Side-chain substitutions in a minibinder against an Actinomadura helix-turn-helix transcriptional regulator

The target sequence, possibly a single domain of the regulator, was: MVVEPSAARRRLVMEGAVSGRGRLMAHGRVRLDAGKLRRLRLRRGLTVDGLAALTGGRVPARQLWEYEAGRRRCDPARYAQLCRALGVAPPELSEVGIAEAALSDLRHWAGLTADQAAGLLGVSSWSLLRAEREGRLPQGVGRGAFVVAAARAYMCSTRLVEVALRRAESRTTTRN

The starting binder, a helical protein of 76 residues, was: NELYEKYKEYFPGFNEEQFERLERRARRYARKQGLSEEDTKDYELFLLNWFIQQGKSPSGLRELLEELEEEEEEEE

This is the structural model for those sequences.
């Protein structure tokens, strides 16, 4: 049903717009490794303009220069487009390996914004961003159920999700 | 190949040999990263799911597999 995905997408966008001001520190930032991007592009014999063309213009050459200089943030959609254009899986362009992936990394690698992922998980975007940052789950959400739902939505193992949550919890407690 | 049997319906233009090449790529990457056996299995699953998401068309998946093969040859 086309309407159902469209309605869910519209709701996710509205939630993001409403809470965008409060989420600047926790959203939209893929840990793209600028050096890996440049090296792989060059290995493929591509100019920056050539790579931009391979993305169908979805990642303009100006943004690519900025990504390779480490001067621009990359969102999940553009990150996925770069990986697709270069023929690599998301961990291969990331600053972090799969064993060190945070929950937000797993979401980004799945190509999902916080709003999109929250819709799939049945939580608010704010709650998801808090889980990613602090490892704290919304009241009434069982940890096991969340882990299974996130693993399904991100198409990864429950183990990767569980480890990512523990890592976030550790950061929060260690900071004190 | 259990992963091929699970996913073959999504990629009617690809055979078991191509899936085995993808698995070998995942294991090679995992070995270079020093991943445990558990982490290697997690990466294999992630890699397969990623390419399934990208390869909804046979031509798209074929292009991705060809790029992976070229990178393997260049690295070693």
């Amino acid at each position: 049903m086309v309407v159902e995905p469209s309605a869910a997408r519209r709701r996710l966008v509205m939630e993001g717009a409403v809470s965008g001001r409060g989420r600047l520190m926790a959203h939209g930032r893929v840990r793209l490794d600028a050096g890996k991007l440049r090296r792989l592009r060059l290995r493929r014999g591509l100019t920056v303009d050539g790579l931009a063309a391979l993305t169908g213009g979805r990642v303009p050459a100006r943004q690519l220069w900025e990504y390779e200089a480490g001067r621009r943030r990359c969102d999940p959609a553009r990150y996925a487009q770069l990986c697709r254009a270069l023929g690599v899986a998301p961990p291969e362009l990331s600053e972090v390996g799969i064993a060190e992936a945070a929950l937000s990394d797993l979401r980004h690698w799945a190509g999902l914004t916080a709003d999109q992922a929250a819709g799939l998980l049945g939580v608010s975007s704010w709650s998801l961003l808090r889980a990613e940052r602090e490892g704290r789950l919304p009241q009434g959400v069982g940890r096991g159920a969340f882990v299974v739902a996130a693993a399904r939505a991100y198409m990864c193992s429950t183990r990767l999700v569980e480890v990512a949550l523990r890592r976030a919890e550790s950061r929060t407690t260690t900071r004190n | 190949n259990e992963l091929y049997e699970k996913y073959k319906e999504y990629f009617p233009g690809f055979n078991e040999e191509q899936f085995e090449r993808l698995e070998r790529r995942a294991r090679r990457y995992a070995r270079k990263q020093g991943l445990s056996e558990e982490d290697t299995k997690d990466y294999e699953l992630f890699l397969l799911n990623w390419f399934i998401q990208q390869g909804k068309s046979p031509s798209g998946l074929r292009e991705l597999l060809e790029e992976l093969e070229e990178e393997e040859e260049e690295e070693e």

The site on the target centred on the stretch from Ala80 to Ala99, which included Arg84, the nonpolar run Val88, Ala89, Pro90 and Pro91, and the acidic Glu92. Also contributing were the N-terminus, Arg44, Leu54, Trp109 and the segment from Tyr154 to Leu160. All structures and changes in binding described here were computed, not measured. The starting binder had no reliably predicted position on the target.

The first variant carried Ser57Asp, and computed binding went up. From this binder loop position, the new carboxylate formed a salt bridge with target Arg84, which neutral serine could not have made. The charge pair probably helped locate the binder, and the variant became the current lead.

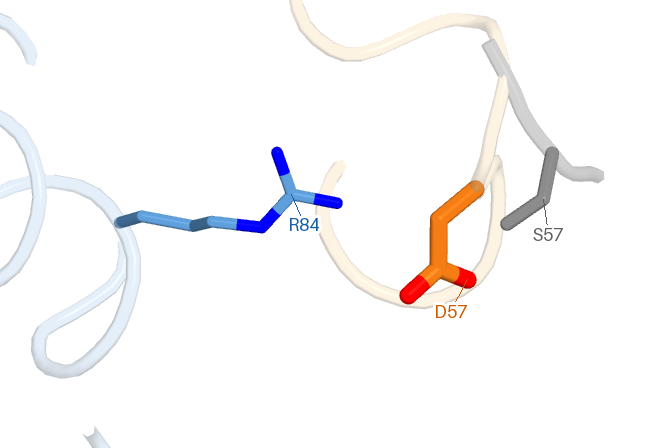
Ser57Asp beside target Arg84, with the old side chain in gray, the new one in orange and target residues in blue. Only one of the repeated predictions is pictured each time, with dashes for its possible hydrogen bonds; the description keeps to bonds found in a majority of the models.

Tyr43Trp, in the binder's third helix, sent computed binding sharply down. The tyrosine had rested against target Pro91 and Ile98 and hydrogen-bonded to Glu92, whereas the variant could not be placed with confidence. Tryptophan is bulkier and lacks the hydroxyl, so it probably could not fill both roles.

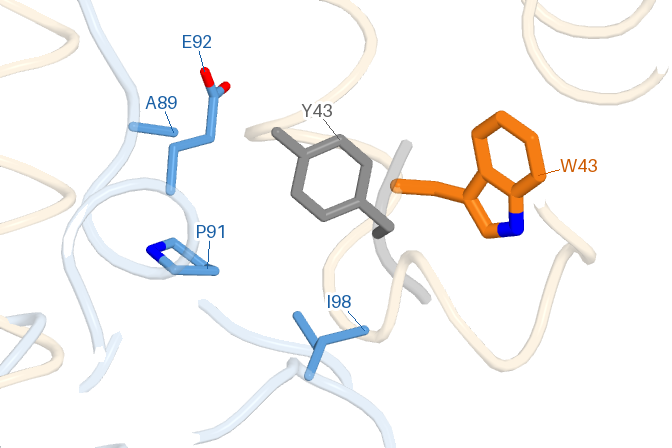
Tyr43Trp overlaid on the earlier pose, with target Ala89, Pro91, Glu92 and Ile98.

With Phe46Trp/Gln53Tyr, computed binding also fell steeply. In the same helix, Phe46 had lain among target Pro90, Pro91, Ile98 and Trp109, and Gln53 against Met155. No dependable binding arrangement remained. The larger side chains may have crowded the interface, but their effects could not be separated.

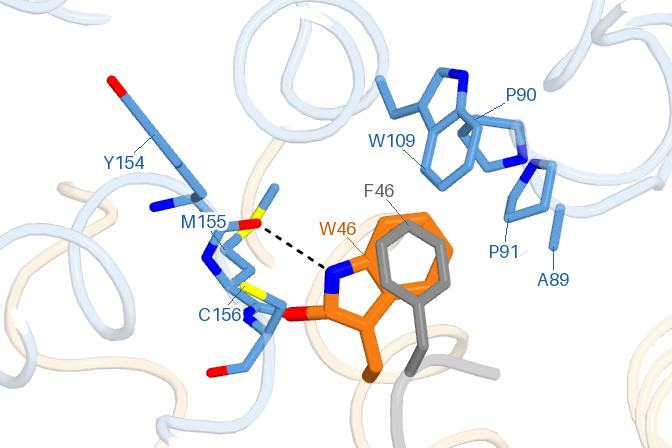
Phe46Trp with nearby target residues, including Pro90, Pro91 and Trp109.

Phe46Ala/Leu64Phe lowered computed binding and left the binder's position uncertain. Alanine removed the ring from the nonpolar patch around target Pro90 and Trp109, while Leu64, in the fourth helix, had only grazed target Gly87. The missing ring was the likelier cause, although both substitutions may have contributed.

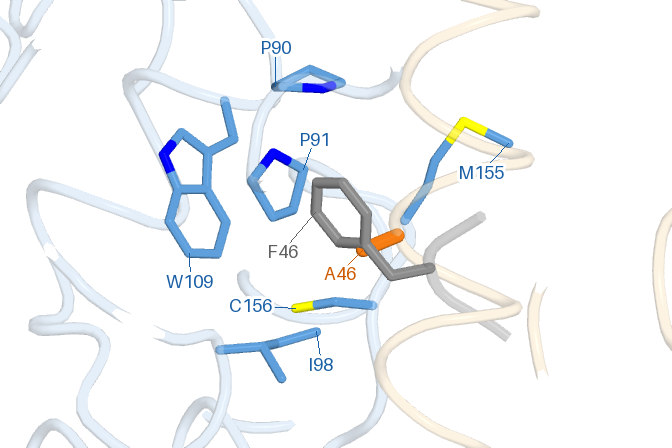
Phe46Ala with target residues including Pro90, Pro91, Ile98 and Trp109.

Phe46Val alone brought a large drop in computed binding, again without a settled placement. Valine is hydrophobic but short and branched, suggesting that the patch required the reach and flat face of phenylalanine. The contacts did not explain why this drop exceeded that of the alanine-containing variant.

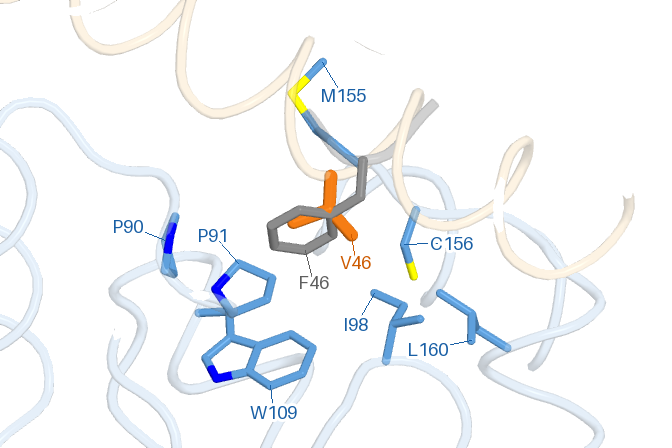
Phe46Val among target residues including Pro90, Pro91, Ile98 and Trp109.

Computed binding went far down with Tyr43Ser, and no trustworthy complex emerged. Serine retained a hydroxyl, but was presumably too short to reach target Glu92 or cover Pro91 and Ile98.

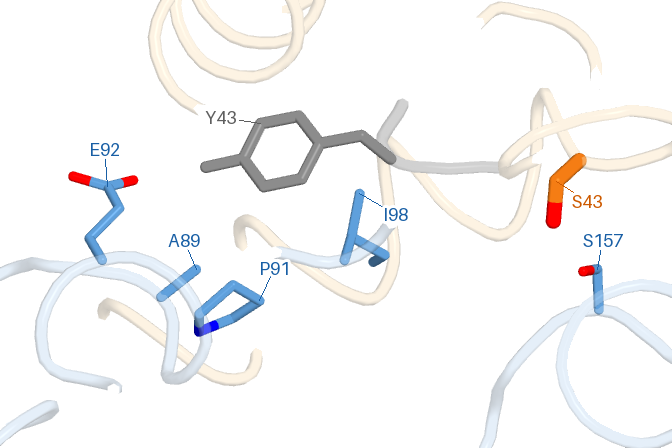
Tyr43Ser superimposed on the earlier pose, near target Pro91, Glu92 and Ile98.

Leu35Val, in the loop before the binder's third helix, greatly reduced computed binding and left the docking unresolved. The leucine had only brushed target Ile98 and Ala99, so its contacts hardly accounted for the loss. An effect on the loop's shape was possible.

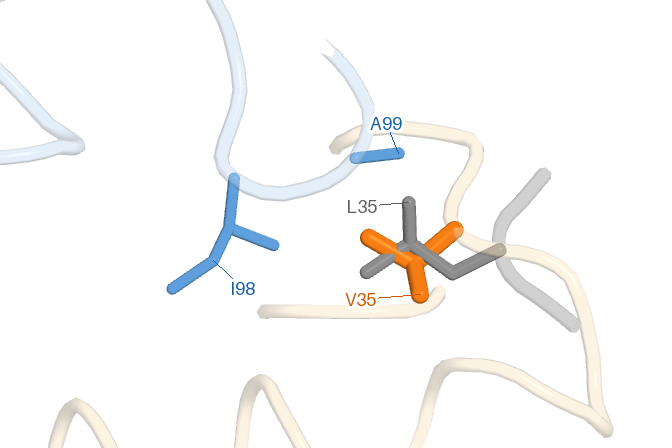
Leu35Val laid onto the earlier pose, beside target Ile98 and Ala99.

After Tyr29Phe, in the second helix, computed binding went down. The tyrosine had leaned on target Glu92, and the variant had no secure placement. Only the hydroxyl was removed, which suggested that a polar tip suited this spot.

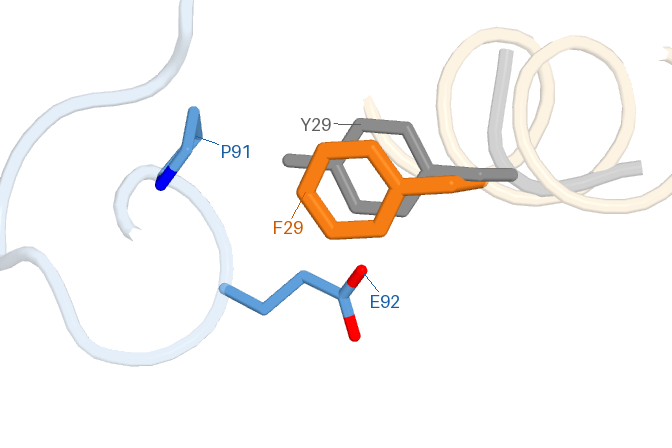
Tyr29Phe set on the earlier pose, with target Pro91 and Glu92.

Leu47Met/Glu63Arg raised computed binding. In the third helix, flexible Met47 settled against target Ala89, which leucine had scarcely reached. In the fourth, Arg63 lay against target Leu54, where glutamate had made no lasting contact. Binder Phe51 also gained packing on target Gly87 and Val88, and binder Leu45 on target Met1. Neither substitution could be credited alone, and both passed into the current lead.

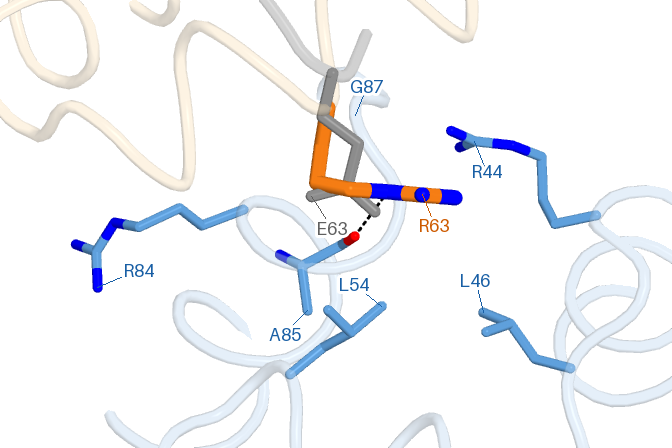
Glu63Arg near target residues including Leu54, Arg84 and Ala85, with the old binder laid onto the new pose.

The next variant added Gly60Tyr, and computed binding rose. Glycine, in the fourth helix, had offered almost nothing to target Arg84, but tyrosine packed against it, as aromatic rings often do with arginine. The backbone of binder Gln54 also gained a hydrogen bond to that arginine. These gains apparently outweighed several costs: binder Arg63 left target Leu54 and approached the like-charged Arg84, and binder Arg25 lost a salt bridge with target Glu92. This became the current lead.

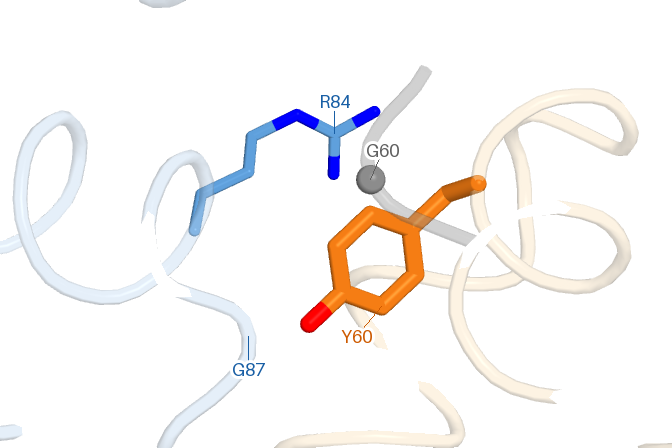
Gly60Tyr with target Arg84 and Gly87.

Trp50Met/Tyr60Glu drove computed binding far down. Trp50, in the third helix, had spanned target Cys83, Arg84, Ala89 and Pro90. Methionine kept the first two and touched Val88, but lost Ala89 and Pro90. Glu60 made no persistent contact, despite a charge complementary to target Arg84. The binder shifted, and its Phe46 left target Pro90. The loss of either ring could have been responsible.

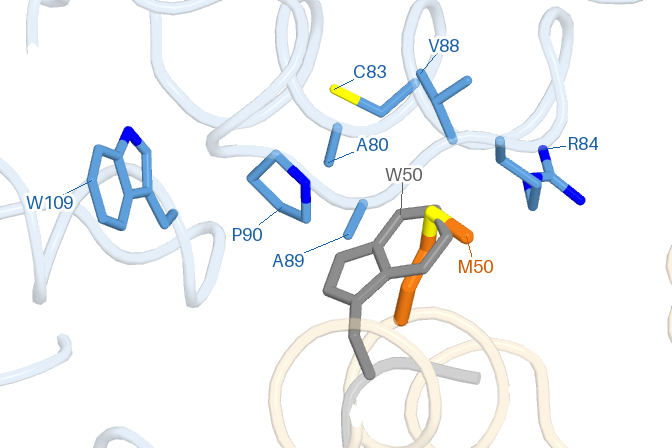
Trp50Met with target residues including Cys83, Arg84, Val88, Ala89 and Pro90.

A large fall in computed binding followed Tyr43Val/Trp50Ile. Val43 retained only target Ile98, while Ile50 lay on Ala89, Pro90 and Pro91 and no longer reached Cys83 or Arg84. The binder moved, and its Asp42 lost a salt bridge with target Arg159. Together, the small branched side chains seemed unable to cover the surface that the rings had.

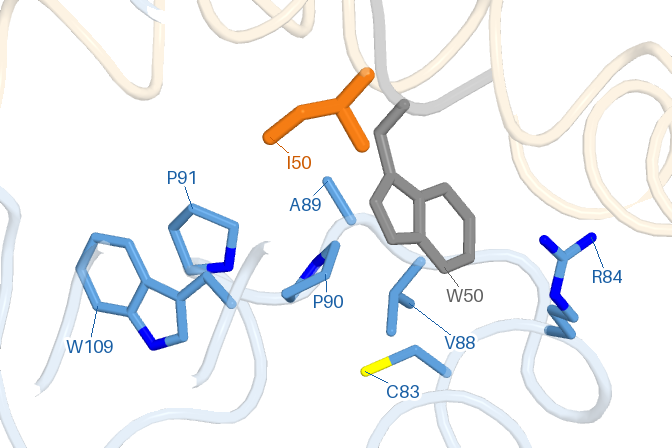
Trp50Ile with target residues including Cys83, Arg84 and Ala89 to Pro91.

Trp50Phe on its own decreased computed binding. Phenylalanine preserved packing on target Cys83, Ala89 and Pro90 but not on Arg84, which also lost its hydrogen bond to the backbone of binder Gln54. Tryptophan's larger ring system was probably needed to bridge the whole surface.

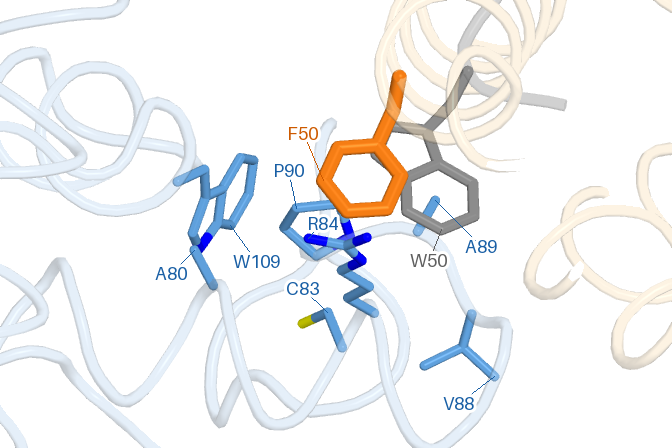
Trp50Phe with target residues including Cys83, Arg84, Ala89 and Pro90.

Computed binding declined with Phe46His. Histidine still met target Pro90, Pro91, Ile98 and Trp109, but not Cys156, and binder Phe51 lost target Gly87. New contacts with the target's N-terminus did not compensate. A smaller, more polar ring was probably a poorer match for this hydrophobic patch.

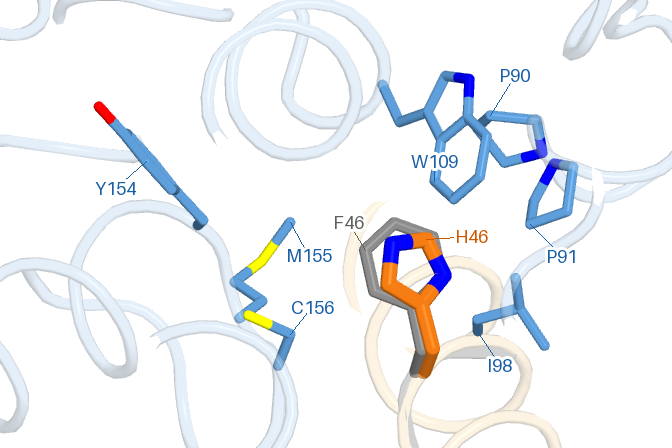
Phe46His near target Pro90, Pro91, Ile98, Trp109 and Cys156, with the old binder overlaid on the new pose.

For Tyr43Ile/Leu45Lys, computed binding went down. Isoleucine kept target Ile98 but gave up Pro91 and the hydrogen bond to Glu92, and binder Asp42 lost its salt bridge with target Arg159. Position 45, also in the third helix, had no stable contact before or after. This pointed to the loss of Tyr43, without excluding an effect of the lysine.

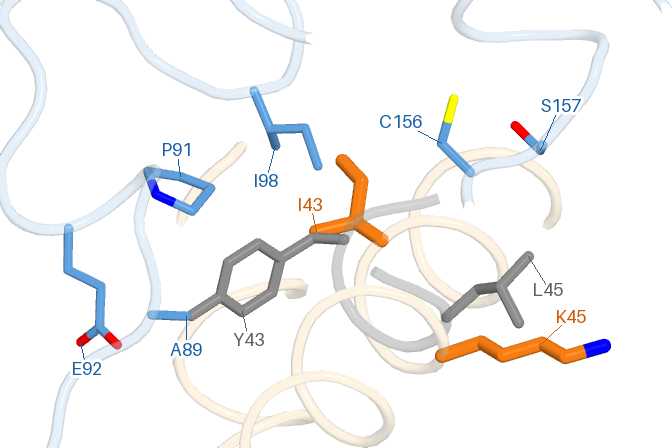
Tyr43Ile/Leu45Lys with target residues including Pro91, Glu92, Ile98 and Ser157.

Asn49Phe cut computed binding severely. From the third helix, asparagine had both touched target Met155 and hydrogen-bonded to its backbone. Phenylalanine kept the packing but could not form that bond, which probably mattered more than added hydrophobic surface.

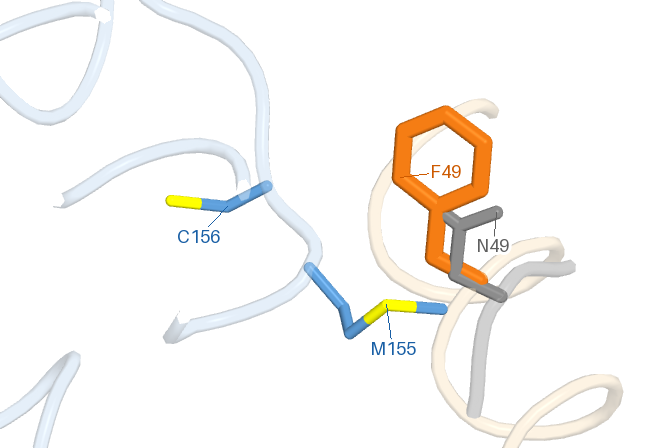
Asn49Phe beside target Met155 and Cys156.

With Glu67Ile, in the fourth helix, computed binding went up. Glutamate had made only glancing contact with target Arg44, Leu86 and Gly87. Isoleucine packed against Arg44, plausibly along its hydrocarbon stem, and binder Arg63 no longer sat close to the like-charged target Arg84. The variant became the current lead.

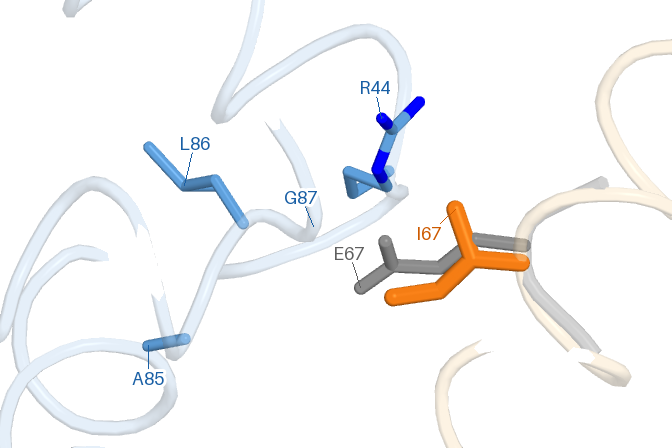
Glu67Ile with target Arg44, Ala85, Leu86 and Gly87, the old binder superimposed on the new pose.

Leu45Glu left computed binding essentially unchanged. In the current lead, the leucine had lain against target Met1, whereas glutamate merely skimmed Ser157. The position appeared to contribute little, and the substitution was not kept.

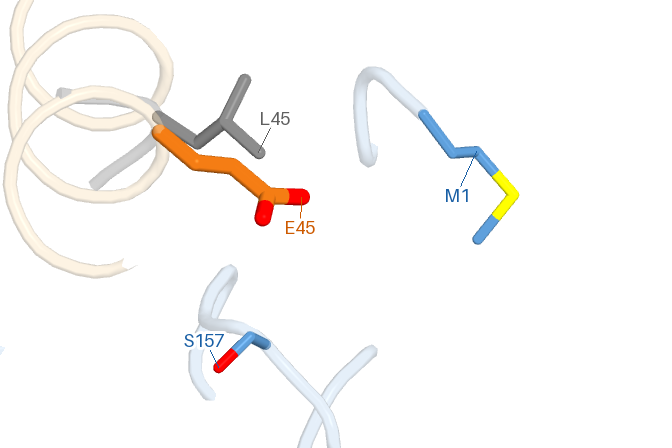
Leu45Glu with target Met1 and Ser157.

The best design therefore carried Leu47Met/Ser57Asp/Gly60Tyr/Glu63Arg/Glu67Ile. Its computed binding was far above that of the starting binder, and its interface was predicted with confidence.

Its sequence was: NELYEKYKEYFPGFNEEQFERLERRARRYARKQGLSEEDTKDYELFMLNWFIQQGKDPSYLRRLLEILEEEEEEEE

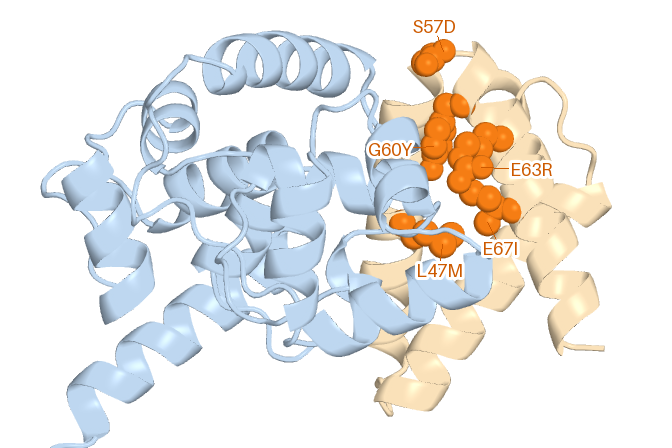
The final complex, with the target in pale blue, the binder in pale orange and the side chains that differ from the start as orange spheres.

The predictions favored an interface built on the aromatic residues of the binder's third helix. Tyr43 combined packing on target Pro91 and Ile98 with a hydrogen bond to Glu92, Phe46 filled the nonpolar patch at Pro90 and Trp109, and Trp50 reached from Ala80 to Pro90. Beside them, position 49 favored asparagine, able to bond to the backbone of target Met155. Binder Tyr29 and Leu35, both at target Ile98 in the final model, were also best retained.

Around this core, target Arg84 favored an acid at binder position 57 and an aromatic ring at 60, while target Arg44 favored nonpolar packing from 67. Binder Met47 and Arg63 were favored as a pair, and binder Glu38, Asp39 and Asp42 supplied complementary charge to target Arg159. Position 45 tolerated an acid. The predictions argued against resizing the core rings, making position 46 polar, trading the hydrogen bond at 49 for bulk, or assuming that a nearby arginine always calls for an acidic partner.